Biochemist: The target is mannose-6-phosphate isomerase type II C-terminal domain-containing protein.

Target sequence: MQTGPQHNVFTSISEPLGDGAHDTGEARLLAPGVRMLEFGDTKKVVKKWGQERWLHEKDGPYGFKVIRIKGGHRTSLQYHEHKRESYFILEGAAVMHYRERLDSETLQIVIPAGTLVHVDPGAVHRVEAVTDIVLVEVSTYDDGSDNIRLEDDYARGNGRISEEH

Starting minibinder: SAAALNEMVLNQLRAVARSYRARLRALRRRERGLLANDEMDGEVKQSWLAEVRENIRTVTADLAAVLRYIPDHQ

Structure prediction before any mutation:
């Protein structure tokens, strides 16, 4: 472990993006009910837009992830019926898309590193990475079926396809 | 979509760009200070130089990305 200036124990945003998911290690049991993992041993899920590190497995009591999104990519415009989540922007800058109500116009605000965003159930949201970003996500547990997508990148890439908006 | 960011968002992006430029100036000053330090252990110096230089590379790329969101014909 380096003791010099601000060494980031999380992998840098420039980390090579691999293909596919893999598990890298097991927790070390220090005592009953006390387990330890190194960040590099957490489950890594690699995607075209970036990657996720799952700090808590899917069967845990809550969601806990480190997510890297490449600049120019964005999540779907969506809301959750039950899931509550929070993002902390650790590195980079993004544009948050949001609405006052489901039928309202979509608004935008820049969320640079150091910004914390809380998203309640029913709140329409989208994160658009301006730079490569690293964010930490925590969420309540859900079964993954409560996402309601209003827009995604596939719809934008189509016919009305070259619709630049 | 990057089509029509409103003026408030563009001004926020300009502020982010100014912040990144300030970070680059600070990082370059730190690099110069490390290079000029003759009393530092050589392996420690090279480790810190590598970290500073990686940060310079990263912030430079981030600045470029932000500037691409700020069109010149506004």

Structural biologist: All structures and binding effects here are computed, not measured.

Biochemist: Do the binder substitutions Ser1 to Gln, Val9 to Phe and Leu13 to Gln improve binding? Ser1 grazes target Arg74 and Glu128. In helix 1, Val9 rests on target Gln108, and Leu13 on target Val110 and Val130.

Structural biologist: No, predicted binding is far worse, with no reliable pose. Phenylalanine may crowd the target strand, or glutamine may suit the valines poorly.

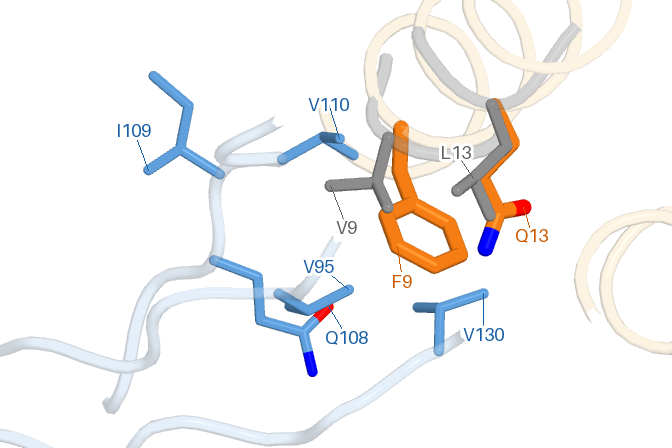
Val9 to Phe and Leu13 to Gln are overlaid on the earlier pose near target Gln108, Val110 and Val130, with old side chains gray, new ones orange and target residues blue. These views use one predicted model apiece and draw its polar contacts as dashes; some don't hold up in repeat predictions, and the text doesn't count them.

Biochemist: If we change Gln12 to Asn and Glu51 to Tyr, do we lose affinity? Gln12 lies against target Val110 and hydrogen-bonds to its backbone; Glu51, in helix 2, meets target Pro5.

Structural biologist: Yes, predicted affinity falls. Asn12 keeps the packing but loses the bond, probably because it is shorter. Tyr51 leaves target Pro5 and only brushes Thr11.

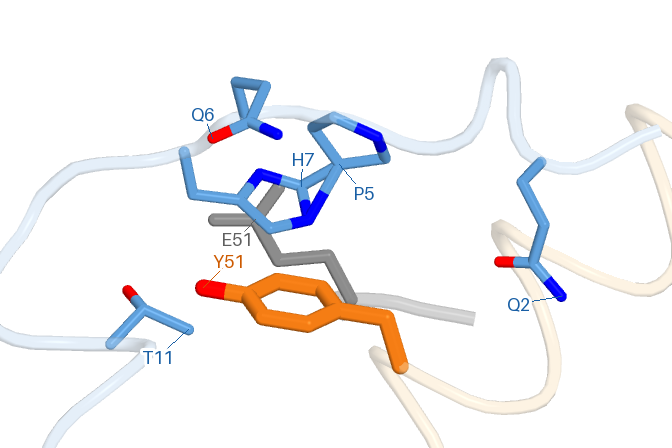
Glu51 to Tyr is shown near target Pro5 and Thr11.

Biochemist: After Ala4 to Thr and Gln12 to Ile, is binding more or less avid? Ala4 has no steady contact, while Gln12 makes that backbone bond.

Structural biologist: Far less avid, the prediction suggests, and the binder's placement is uncertain. Isoleucine's side chain cannot hydrogen-bond, which may explain it.

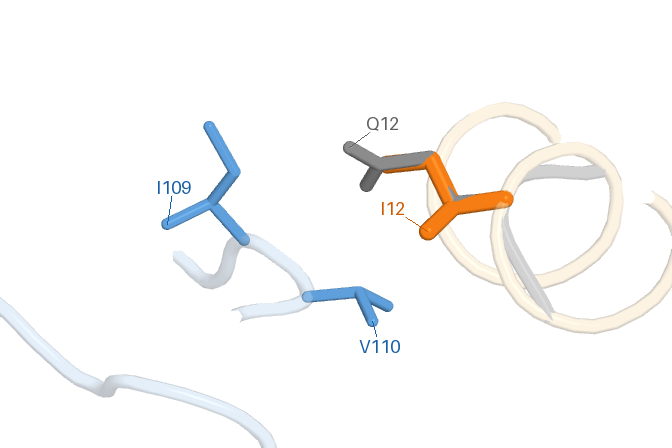
Gln12 to Ile is overlaid on the earlier pose beside target Ile109 and Val110.

Biochemist: Assess whether Leu5 to Asn with Glu51 to Trp damages binding. Leu5 skims target Gln108, and Glu51 sits on target Pro5.

Structural biologist: It doesn't; predicted binding improves, and this candidate becomes the baseline. The pose shifts, with Asn5 lying against target Leu107 and hydrogen-bonding to the Gln108 backbone, while Trp51 covers target Pro5. An amide suits exposed strand backbone and an aromatic ring suits proline, so either could contribute.

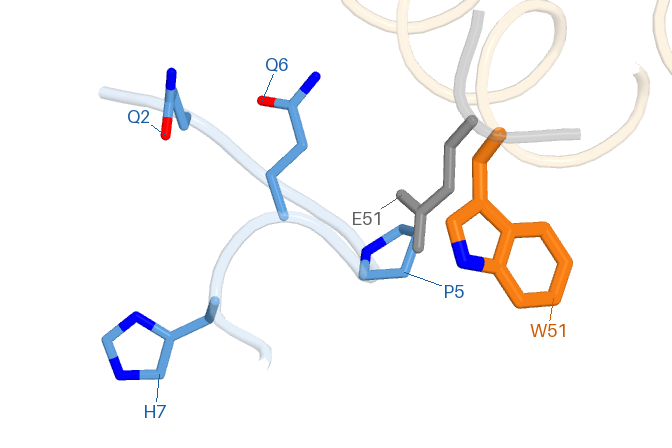
Glu51 to Trp is shown near target Pro5 and Gln6.

Biochemist: Gain, loss or no change from Val16 to Arg with Asp62 to Asn? Val16 lightly touches target Ala93, Val110 and Pro112; Asp62 leans on target Thr131.

Structural biologist: A large predicted loss, without a dependable pose. A long, charged arginine plausibly fits badly against that nonpolar patch.

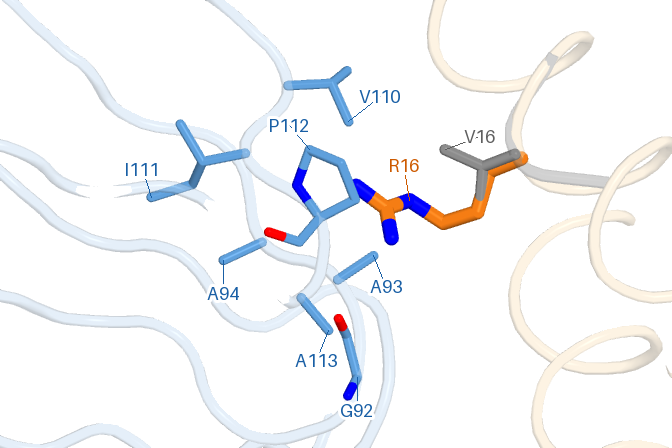
Val16 to Arg is overlaid on the earlier pose near target Ala93, Val110 and Pro112.

Biochemist: Do Asn5 to Met, Arg23 to Gly and Trp48 to Thr weaken binding? Asn5 holds target Leu107 and Gln108, Arg23 has no steady partner, and Trp48 covers target Gly4 and Pro5.

Structural biologist: Yes, they are predicted to. The pose shifts, Met5 only grazes target Val95, Gln108 and Glu128, and neither Gly23 nor Thr48 makes lasting contact. Losing the backbone bond or the aromatic cover could matter, and glycine may loosen the helix.

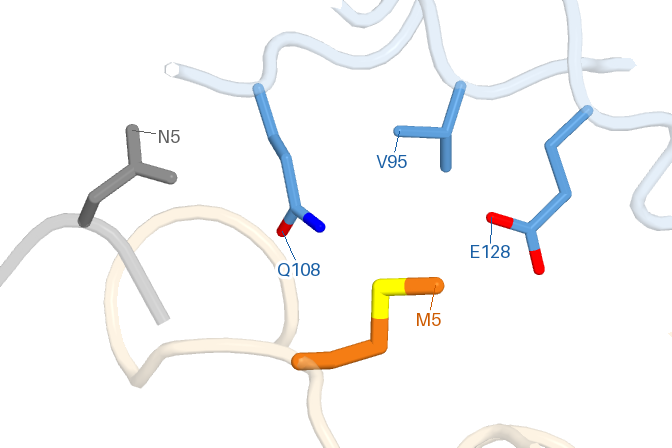
Asn5 to Met is shown near target Val95, Gln108 and Glu128, with the old binder overlaid on the new pose.

Biochemist: Do Ala2 to Gln, Met40 to Glu and Asp62 to Asn make it bind better? Ala2 brushes target Glu105, Met40 in the binder's loop has no steady contact, and Asp62 meets target Thr131.

Structural biologist: Yes, predicted binding goes up, giving a new baseline. Binder Gln2 hydrogen-bonds to the target Thr106 backbone, Glu40 skims the target's own Gln2, and Asn62 stays on target Thr131. Credit cannot be divided, but Asn62 appearing here points to Arg16 as the earlier problem.

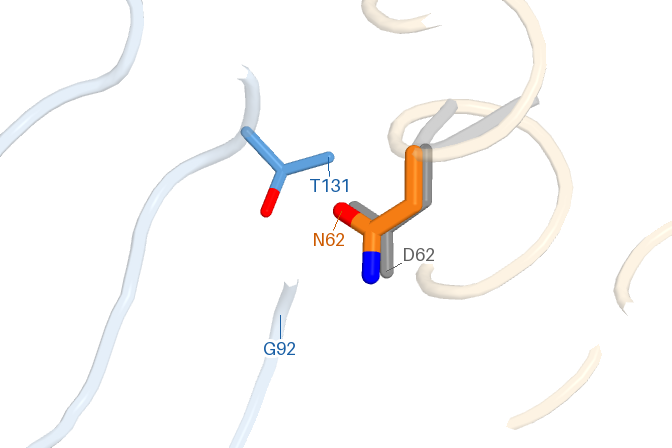
Asp62 to Asn is shown beside target Gly92 and Thr131.

Biochemist: If we return binder Gln2 to Ala and change Pro71 to Ala, do we lose affinity? Gln2 bonds to target Thr106; Pro71 has no steady contact.

Structural biologist: No, we gain it in the prediction, and this becomes the baseline. Ala2 just brushes target Glu105 and Ala71 makes no lasting contact, but binder Tyr69 now also reaches target Val95. Removing proline may steady the end of helix 2, though that substitution is not isolated.

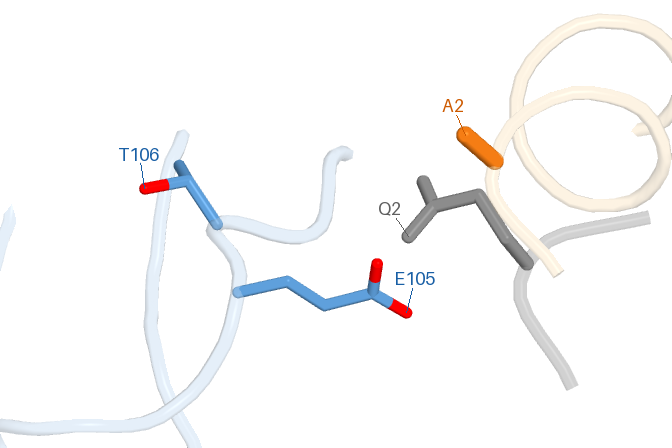
Binder Gln2 to Ala is shown near target Glu105 and Thr106.

Biochemist: After Val9 to Trp, Gln12 to His and Tyr69 to Ile, is binding more or less avid? Val9 contacts target Gln108 and Val110, and Gln12 bonds to the latter. Tyr69 spans target Val95, Glu128 and Val130, hydrogen-bonding to the glutamate.

Structural biologist: Much less avid, by the prediction, with no trustworthy pose. Tryptophan may be too bulky at position 9, and two hydrogen-bonding residues are replaced as well.

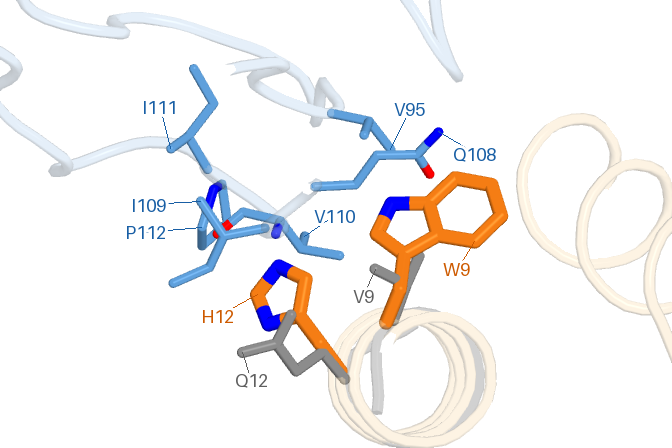
Val9 to Trp and Gln12 to His are overlaid on the earlier pose near target Gln108 and Val110.

Biochemist: Assess whether Asn5 to Tyr, Met8 to Asn and Gln12 to Phe damage binding. Asn5 and Gln12 bond to the backbone of target Gln108 and Val110, and Met8 grazes the former.

Structural biologist: They do; modelled binding suffers badly. Phe12 lies on target Val110 and Pro112, but Tyr5 only skims target Val95, which binder Tyr69 loses, and Asn8 has no steady contact. Aromatic packing apparently cannot replace the backbone bonds.

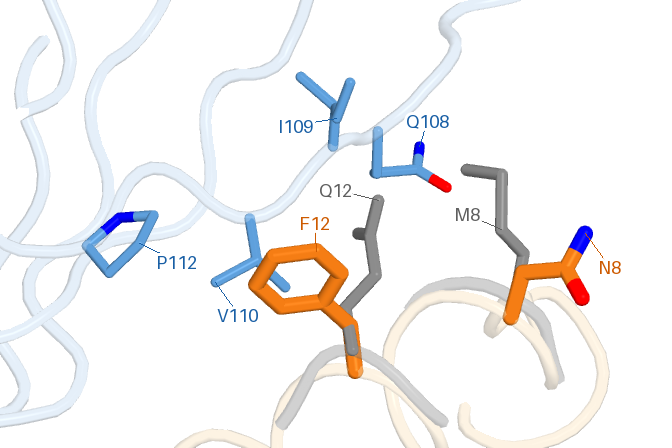
Gln12 to Phe and Met8 to Asn are shown near target Gln108, Val110 and Pro112.

Biochemist: Gain, loss or no change from Asn5 to Glu and Gln12 to His, replacing those same backbone-binding amides?

Structural biologist: A predicted loss. Glu5 hardly reaches target Leu107 and Gln108, and His12 touches target Val110 without bonding. Binder Tyr69 loses target Val95 and its bond to Glu128. Target Glu91 gains a salt bridge from binder Arg23 and a hydrogen bond from Asn62, seemingly too little to compensate.

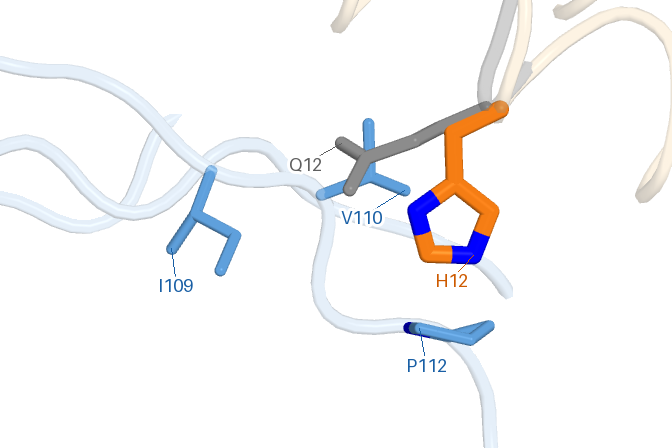
Gln12 to His is shown beside target Val110 and Pro112.

Biochemist: Do Trp51 to Met and Tyr69 to Leu weaken binding? Trp51 covers target Pro5; Tyr69 engages target Val95, Glu128 and Val130.

Structural biologist: Yes, sharply, in the prediction. Met51 still meets target Pro5, whereas Leu69 keeps only target Val130. The missing tyrosine ring and hydroxyl look like the likelier cause.

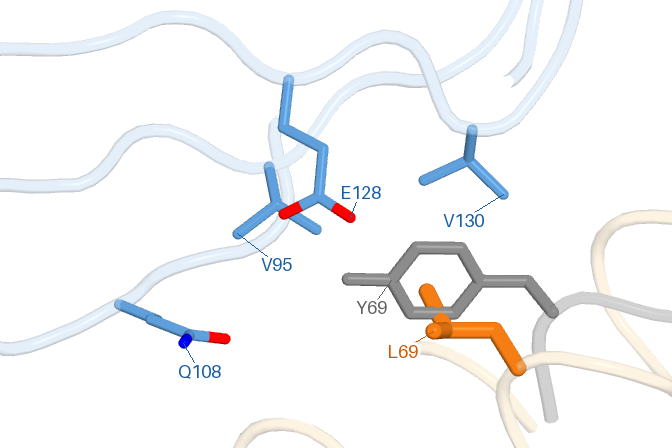
Tyr69 to Leu is shown near target Val95, Glu128 and Val130.

Biochemist: Do Gln12 to Tyr, Glu54 to Asp and Tyr69 to Met improve binding? Gln12 and Tyr69 bond to target Val110 and Glu128 respectively; Glu54 has no steady partner.

Structural biologist: No, this candidate is expected to bind far worse, and no convincing pose emerges. Replacing a hydrogen-bonding residue on each helix may be responsible.

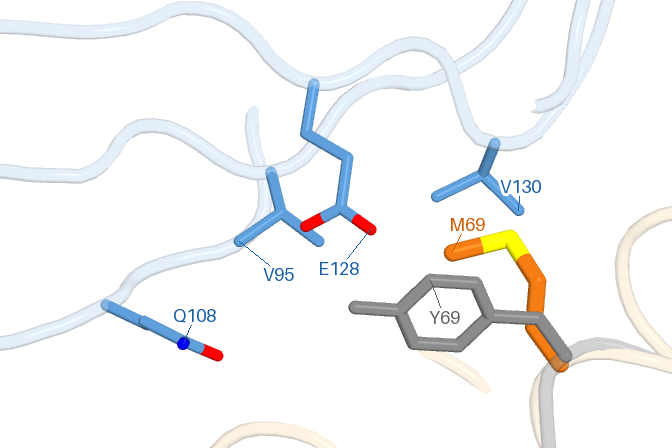
Tyr69 to Met is overlaid on the earlier pose near target Val95, Glu128 and Val130.

Biochemist: If we change Asn5 to Thr and Gln12 to Leu, where the amides bond to target Gln108 and Val110, do we lose affinity?

Structural biologist: Yes, computed affinity falls steeply. Thr5 and Leu12 rest against those same target residues, but neither bonds to the backbone. That suggests contact alone is insufficient along this strand.

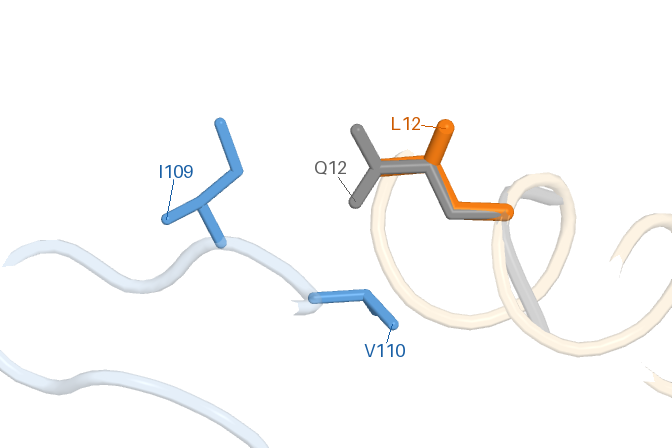
Gln12 to Leu is shown beside target Ile109 and Val110.

Biochemist: After Trp51 to Met and Asn62 to Tyr, is binding more or less avid? The old residues sit on target Pro5 and Thr131 respectively.

Structural biologist: Apparently neither; predicted binding is about the same, so the baseline stays. Met51 keeps target Pro5, while Tyr62 contacts target Glu91, Gly92 and Thr131 and hydrogen-bonds to the glutamate. Why the extra contacts bring no net gain is unclear. Met51 seems tolerable, which further implicates Leu69 in the earlier loss.

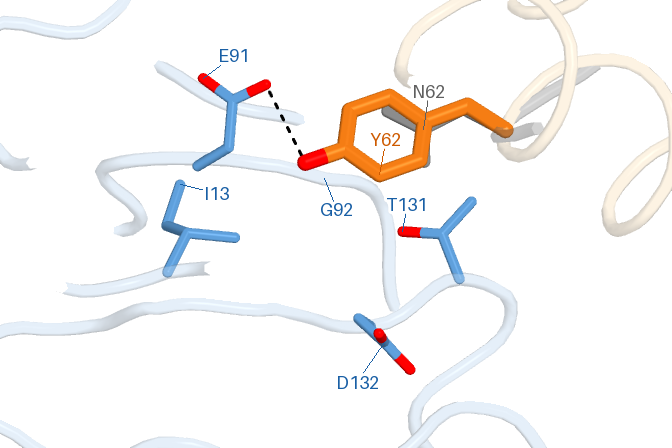
Asn62 to Tyr is shown near target Glu91, Gly92 and Thr131.

Biochemist: Gain, loss or no change from Glu7 to Arg and Ser47 to Glu? Glu7 has no steady contact; Ser47 skims target Thr3, Gly4 and Pro5.

Structural biologist: Essentially no predicted change, and the baseline stands. Arg7 finds no partner and Glu47 only brushes target Pro5 and Gln6, so both positions appear peripheral.

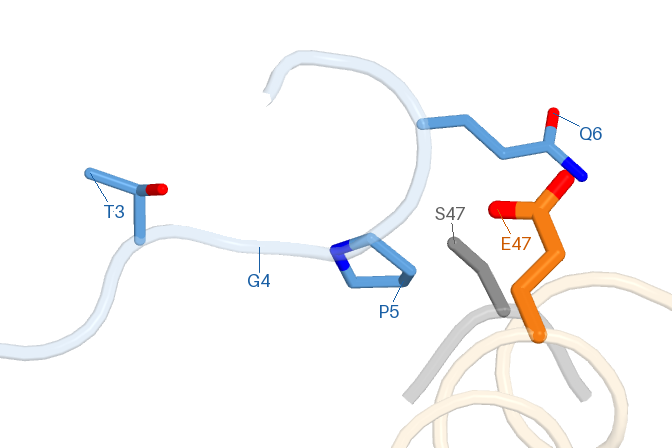
Ser47 to Glu is shown beside target Thr3 through Gln6.

Biochemist: Do Asn5 to Val and Val16 to Gln weaken binding? Asn5 holds target Leu107 and Gln108; Val16 grazes target Ala93, Val110 and Pro112.

Structural biologist: Yes, modelled binding weakens. Val5 merely skims target Gln108, and Gln16 brushes target Ala93 and Pro112. Binder Asn62 gains a hydrogen bond to target Glu91, but Tyr69 loses target Val95. The missing backbone bond at position 5 is again a plausible cause.

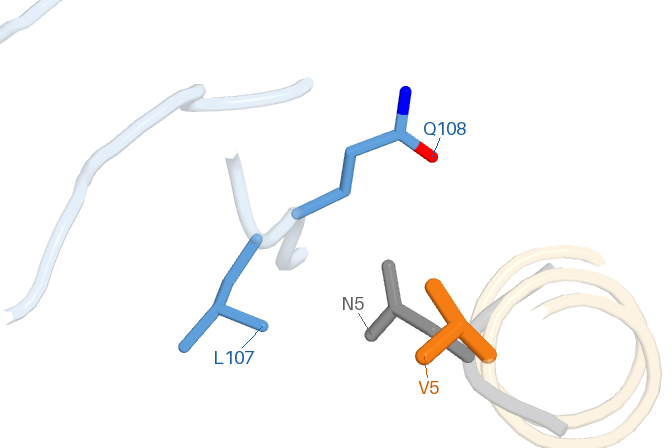
Asn5 to Val is shown near target Leu107 and Gln108.

Biochemist: Which candidate is best overall?

Structural biologist: The one carrying Leu5 to Asn, Met40 to Glu, Glu51 to Trp, Asp62 to Asn and Pro71 to Ala. It is predicted to bind far better than the start, with a confidently modelled interface.

Final sequence: SAAANNEMVLNQLRAVARSYRARLRALRRRERGLLANDEEDGEVKQSWLAWVRENIRTVTANLAAVLRYIADHQ

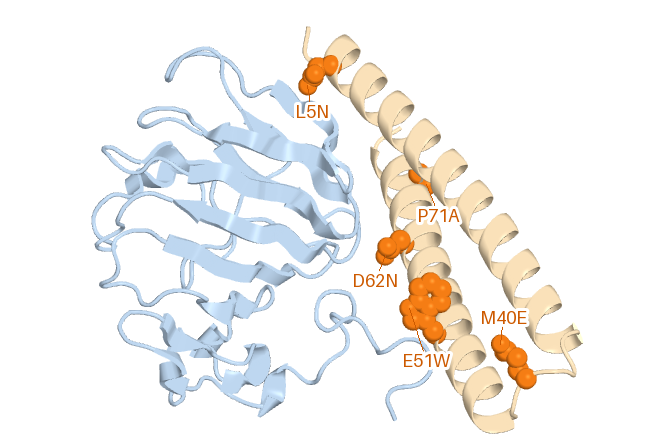
The final complex shows the target in pale blue and the binder in pale orange, with side chains that differ from the start as orange spheres.

Biochemist: So what does this target want from a binder?

Structural biologist: On helix 1, the predictions favor amides that reach the target's strand backbone: Asn5 for target Gln108 and Gln12 for target Val110. Beside them, aliphatic Val9 and Leu13 rest on the same strand.

On helix 2, they favor Tyr69, which covers target Val95 and Val130 and hydrogen-bonds to Glu128. Binder Trp48 and Trp51 lie on the target loop around Pro5, although methionine seems acceptable at 51. Binder Asn62 and Ala65 meet target Thr131, and alanine may suit position 71 better than proline.

They argue against replacing binder Asn5, Gln12 or Tyr69, even with residues that keep some packing. Bulky rings at 9, polar or charged residues at 13 and 16, and a small residue at 48 also look risky. Because the substitutions come in combinations, each of these preferences remains an inference.